# Fitting a minibinder to a DUF1902 protein

Let's begin with the surface the binder is to cover: a helix, the loop leading into it, and a second loop from further along the chain. It mixes hydrophobic side chains with charged ones, and it belongs to our target, a DUF1902 domain-containing protein from Cyanophyceae.

Here is the target, possibly one domain of the full protein: MATETSSHQLTITFNDGTVQTYVLMATQGDGTQMVSRLKSIMDSTLLTLEVENRLVMLPIANIRSIELTPSLPKLPDTVIRNVQLVT

And here is the starting design, a 94-residue minibinder: SIDRRIRVTFEYDGREYTFYVEEIDGDYYLRAENADVRVLSIDFSPNLEAVFVDFEADGFTVELLVWVEPGSKPVSYVFVDGVEVEDTAEEVPN

Co-folded model of the target and the binder:
């Protein structure tokens, strides 16, 4: 029960409303991977993922939203925190 | 002159390390207080307003992410040999 590895889900909603969820598998150095991926996502026209043995490249222009679950433990002050979704 | 200086402190292997991320004329630099360093890369992301620094110190590799948004408290992540360590980041006077 005391595993220190974390697992994150990346849920992508495309402009046409379809949804894909990717599990970011915990590996040695997983935290490093997440930081590098944040850099890539924010500075690129492509979101690039290796899914099993496939290179998947998603044009950012086709993406309506990206959700990371769970969130990052530390977030910059520009993030509005403690928001509740009203249904 | 130094436009901004962010002090990042973490403990590793029983020793406290202190590094400074310094902005000078829009460029970012790493300064070490108590270690020999070899900087591997420094990258600024304008979209994140964050600096990514990869360096070697005293035989281990450090990956440092610092959010440097003006007017905000700095937030950082530190990874030593791929494993996240607890850190403290604060903006300090020049």

Every structure here is computed, as is every verdict on binding; nothing is measured. Each trial makes one mutation in the current lead, our best binder so far. We set out with a design that the modelling cannot reliably place on the target.

## 1. Glycine 82 to lysine

Once glycine 82 to lysine is adopted, the binder is predicted to hold the target much as before. This binder loop gains a long, positive side chain, but neither version docks convincingly, so we have no contacts to interpret. Gly82 stays.

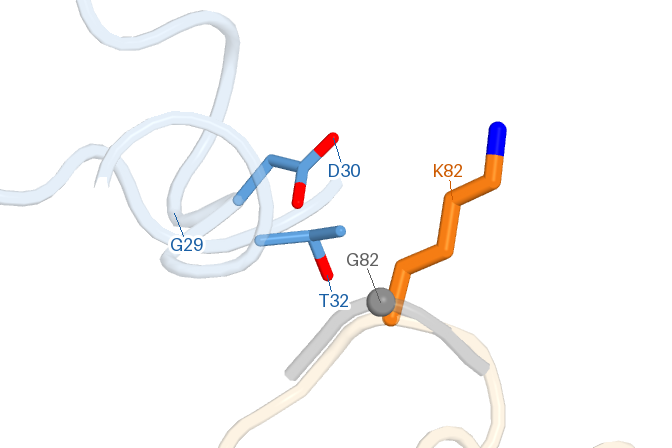
Glycine 82 to lysine, with the old residue in gray, the new side chain in orange, and the target's Gly29, Asp30 and Thr32 in blue. Each close-up shows one of several predicted models, with close polar atoms joined by dashes; only those that persist from model to model count as bonds in the text.

## 2. Glutamate 63 to isoleucine

Introduce glutamate 63 to isoleucine, and you get no real shift in predicted binding. Swapping an acid on the binder's sixth strand for a branched hydrocarbon leaves its placement uncertain. We keep the starting design.

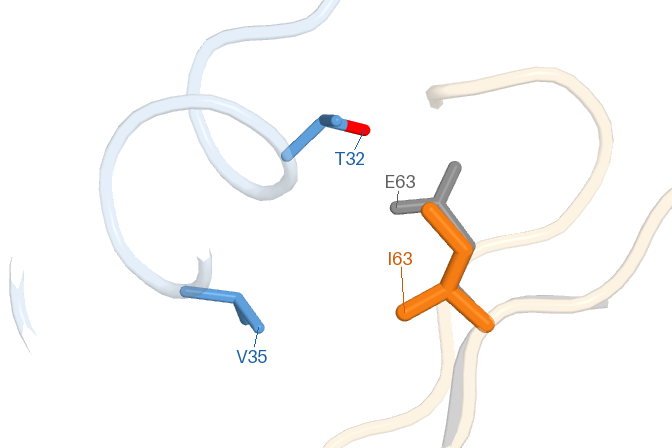
Glutamate 63 to isoleucine, with the target's Thr32 and Val35.

## 3. Leucine 65 to isoleucine

Computed affinity following leucine 65 to isoleucine is about that of the current lead. This mutation, also on strand six, only moves a branch point, and the binder still has no settled position. Leu65 remains.

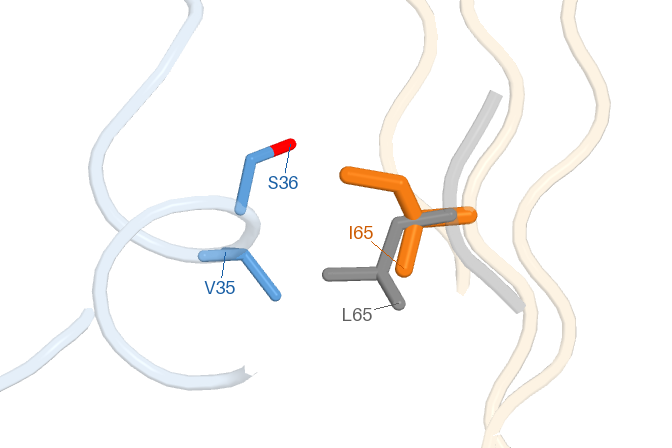
Leucine 65 to isoleucine, with the target's Val35 and Ser36.

## 4. Phenylalanine 79 to leucine

The binder with phenylalanine 79 to leucine roughly matches the current lead in predicted binding. Strand seven loses an aromatic ring, but with neither version reliably docked, we learn little about that ring's worth. Phe79 stays.

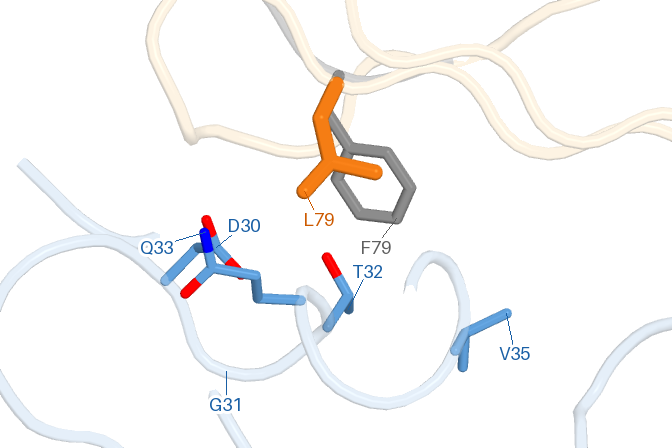
Phenylalanine 79 to leucine, with the target's Asp30, Gly31, Thr32, Gln33 and Val35.

## 5. Glutamate 63 to leucine

With glutamate 63 to leucine in place, the binder is expected to bind about as before. Like isoleucine, leucine removes the charge without yielding a trustworthy complex, so added hydrophobicity alone seems insufficient here. We leave it behind.

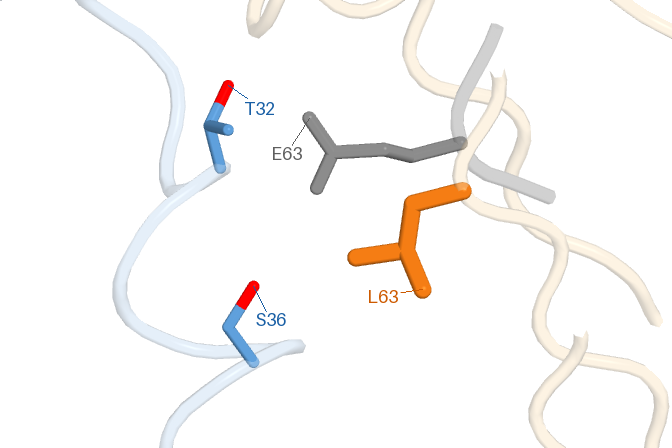
Glutamate 63 to leucine, with the target's Thr32 and Ser36.

## 6. Leucine 48 to alanine

Introduce leucine 48 to alanine, and modelled binding hardly moves. We have trimmed a binder loop residue to a methyl group, but there is no dependable interface in which to feel the loss. Leu48 stays.

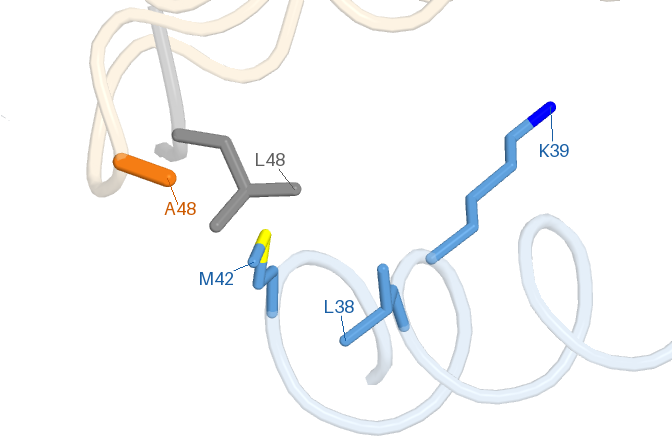
Leucine 48 to alanine, with the target's Leu38, Lys39 and Met42.

## 7. Lysine 73 to histidine

Predicted affinity following lysine 73 to histidine is essentially maintained. A flexible positive side chain in a binder loop becomes a mostly neutral ring, and the docking remains unresolved. The starting design is still the current lead.

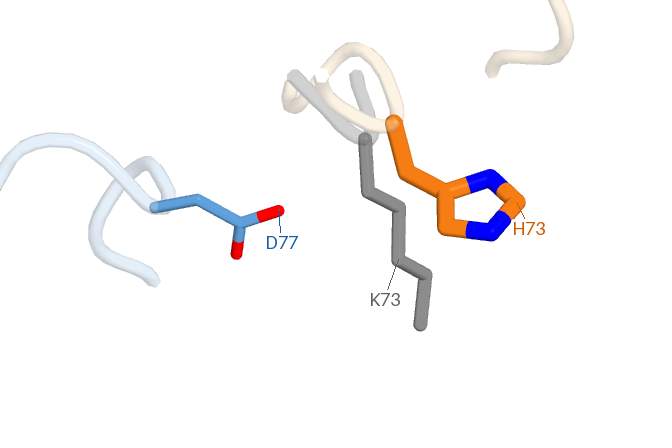
Lysine 73 to histidine, with the target's Asp77.

## 8. Glutamate 63 to tyrosine

The binder with glutamate 63 to tyrosine is predicted to outbind the current lead by a wide margin. Now we have a credible complex, with the binder's Tyr63 resting against Thr32 and Val35 of the target helix.

Remember that isoleucine and leucine did not achieve this. My inference is that the site suits the reach and flat face of a ring, which can cover the methyl groups of threonine and valine while leaving its hydroxyl free to meet water. This becomes the current lead.

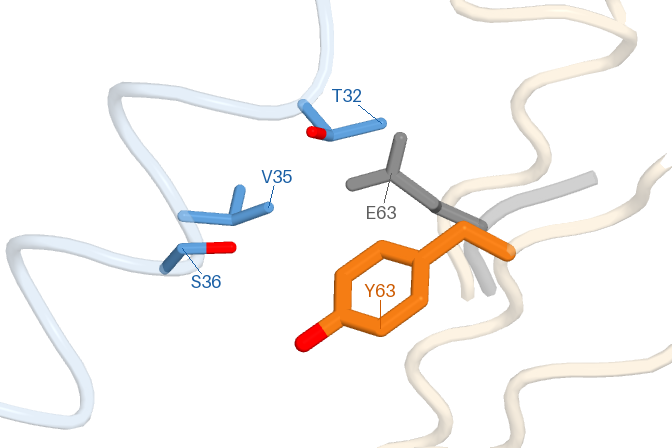
Glutamate 63 to tyrosine, with the target's Thr32, Val35 and Ser36.

## 9. Tryptophan 67 to leucine

Once tryptophan 67 to leucine is adopted, the binder is predicted to bind far more loosely. Trp67, on strand six, lies against Pro76 in the target's second loop; with leucine, the binder can no longer be placed reliably. Aromatic faces make good partners for proline, and leucine is probably too small to substitute. We keep Trp67.

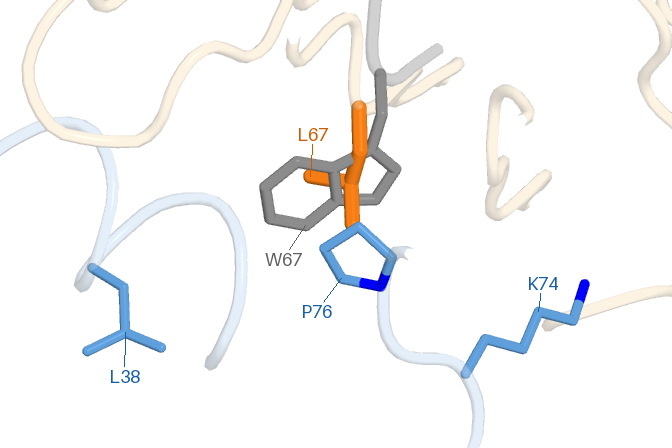
Tryptophan 67 to leucine, with the target's Leu38, Lys74 and Pro76.

## 10. Leucine 48 to tyrosine

Introduce leucine 48 to tyrosine, and what you get is a decline in predicted binding. Leu48 touches the target's Leu38, Lys39 and Met42, whereas tyrosine reaches only Met42. Next door, the binder's Asn47 loses its contact with Met42 and its hydrogen bond to that residue's backbone.

The binder's Asp43 and Phe52 gain contacts with the target's Lys39 and Val35, respectively, but apparently these do not compensate. The rigid ring may push the loop out of position. Leu48 stays.

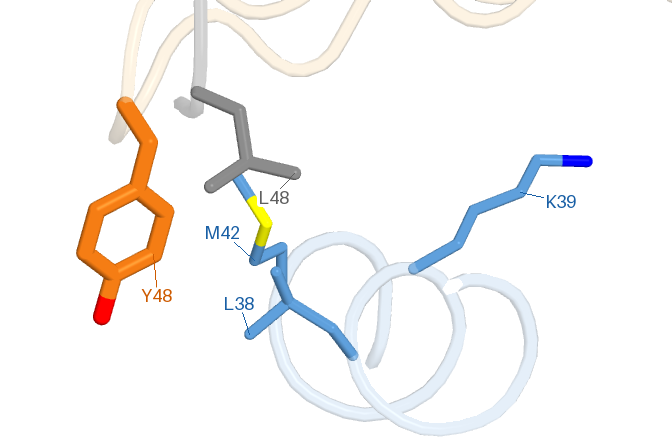
Leucine 48 to tyrosine, with the target's Leu38, Lys39 and Met42.

## 11. Aspartate 43 to arginine

Predicted affinity following aspartate 43 to arginine falls far below that of the current lead. The binder's Asp43, on strand four, only grazes the target's Lys39, yet with arginine the docking becomes uncertain. So slight a contact hardly explains this; more likely, a bulky positive group is unwelcome beside that lysine. We keep the aspartate.

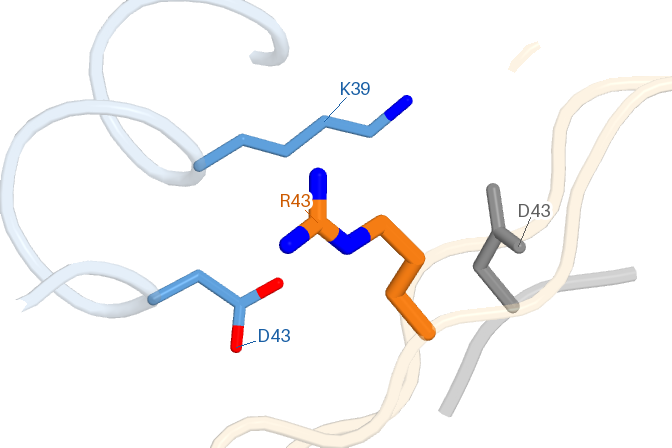
Aspartate 43 to arginine, with the target's Lys39 and the target's own Asp43.

## 12. Phenylalanine 52 to aspartate

The binder with phenylalanine 52 to aspartate greatly underperforms the current lead in computed binding. Phe52, on strand five, leans on the target's Lys39. Aspartate keeps that contact and even adds a salt bridge. Elsewhere, the binder's Tyr77 picks up the target's Pro73, while its Leu48 loses the target's Leu38.

Why isn't the salt bridge enough? Lysine has a long hydrocarbon stem, and covering it with a ring may be worth more than a charge pair that costs both partners some of their water. Phe52 stays.

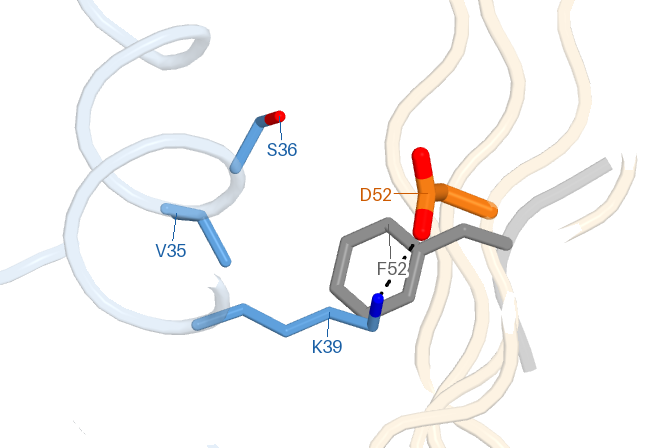
Phenylalanine 52 to aspartate, with the target's Val35, Ser36 and Lys39.

## 13. Glycine 82 to lysine

Once glycine 82 to lysine is adopted, now alongside Tyr63, the binder is predicted to bind more tightly. The backbone of Gly82 hydrogen-bonds to that of the target's Gly31. Lysine preserves this bond and adds contact with the target's Asp30, where the opposite charges may also help.

This very mutation made no evident difference in trial 1, presumably because it needs an already docked binder to pay off. Lys82 joins the current lead.

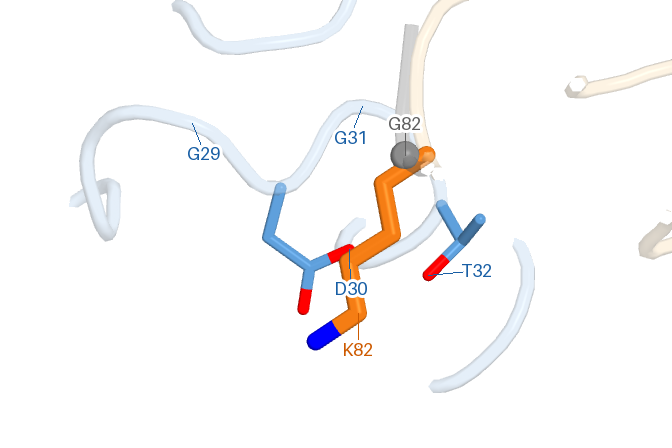
Glycine 82 to lysine, with the target's Gly29, Asp30, Gly31 and Thr32.

## 14. Leucine 48 to methionine

Introduce leucine 48 to methionine, and you get an improvement in predicted binding. In the current lead, Leu48 touches the target's Leu38 and Met42; methionine holds both and reaches Lys39 too. The binder's Tyr77 also gains contact with the target's Leu72.

A slender, flexible chain seems to follow this stretch of helix better than branched leucine or rigid tyrosine. Alanine, tried before the binder had docked, offers no fair comparison. We carry Met48 forward.

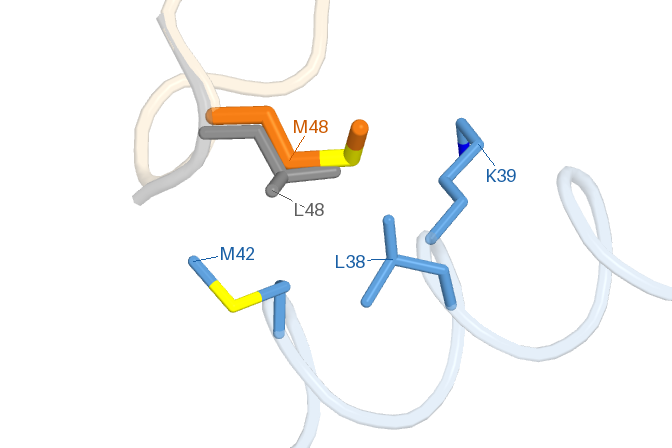
Leucine 48 to methionine, with the target's Leu38, Lys39 and Met42.

## 15. Tyrosine 77 to lysine

Modelled affinity following tyrosine 77 to lysine drops sharply from that of the current lead. Tyr77, on strand seven, sits against the target's Leu72 and Lys74 and hydrogen-bonds to the Lys74 backbone. Lysine touches the target's Val35 and Lys74, but gives up Leu72 and the hydrogen bond.

The binder's Val75 also loses the target's Leu75, though Lys82 gains a salt bridge with the target's Asp30. We have probably traded a well-fitted ring for repulsion between lysines. Tyr77 stays.

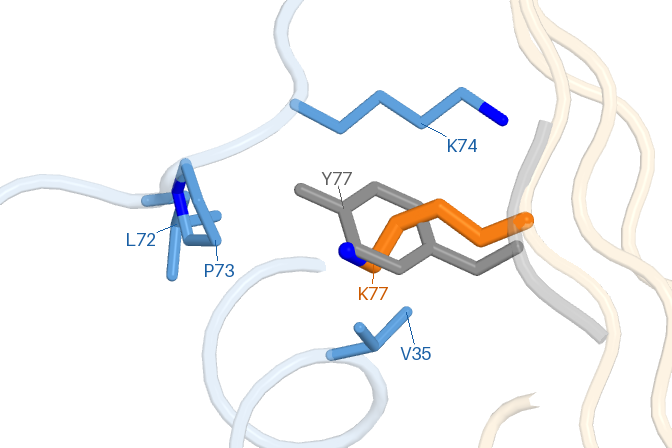
Tyrosine 77 to lysine, with the target's Val35, Leu72, Pro73 and Lys74.

## 16. Phenylalanine 79 to methionine

The binder with phenylalanine 79 to methionine is predicted to fall far short of the current lead. Phe79 covers the target's Gly31, Thr32 and Val35, while methionine meets Thr32 and Gln33.

The effects spread: the binder's Tyr63, Tyr77 and Lys82 lose the target's Val35, Leu72 and Asp30, respectively. In exchange, the binder's Phe52 meets Val35, Leu65 meets Thr32, and Tyr63 hydrogen-bonds to the target's Ser36. The ring appears to set how the binder sits, a role that leucine could not reveal in the undocked design of trial 4. We keep Phe79.

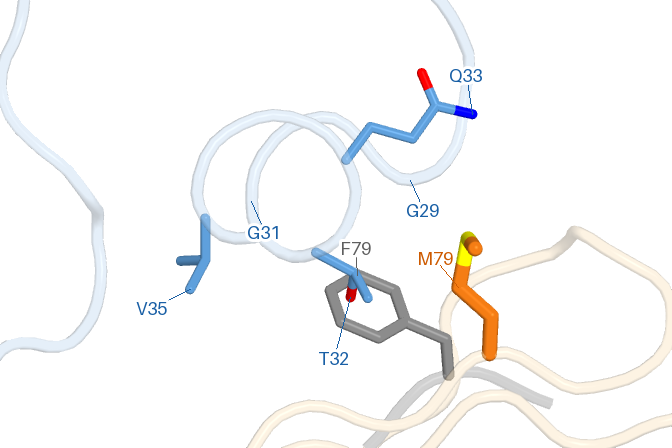
Phenylalanine 79 to methionine, with the target's Gly29, Gly31, Thr32, Gln33 and Val35.

## What this target wants

The best design carries glutamate 63 to tyrosine, glycine 82 to lysine and leucine 48 to methionine. Its interface is modelled with confidence, and its predicted binding is far better than at the start.

Here is its sequence: SIDRRIRVTFEYDGREYTFYVEEIDGDYYLRAENADVRVLSIDFSPNMEAVFVDFEADGFTVYLLVWVEPGSKPVSYVFVDKVEVEDTAEEVPN

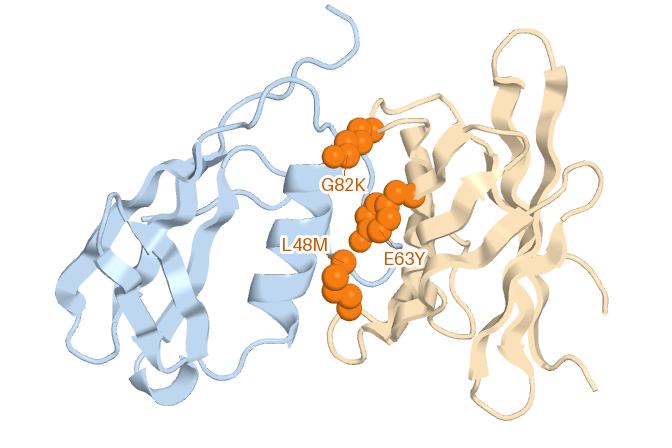
The whole final complex, with the target in pale blue, the binder in pale orange, and the side chains that differ from the start as orange spheres.

Along the target helix, the predictions favor aromatic rings: the binder's Tyr63 and Phe79 over Thr32 and Val35, and Phe52 against Lys39. They favor flexible methionine at binder position 48, across the target's Leu38, Lys39 and Met42, and aspartate at binder position 43, which forms a salt bridge with Lys39 in the final model.

At the target's loops, they favor the binder's Trp67 against Pro76, Tyr77 against Leu72 and Lys74, and Lys82 beside Asp30. Untested polar contacts complete the rim, including the binder's Asn47 with the target's Met42 backbone and the binder's Asp87 with the target's Lys74.

The predictions argue against positive charges at binder positions 43 and 77, which face target lysines, and against a bulky ring at position 48. Above all, they argue against giving up the interface's aromatic side chains, even in exchange for a salt bridge.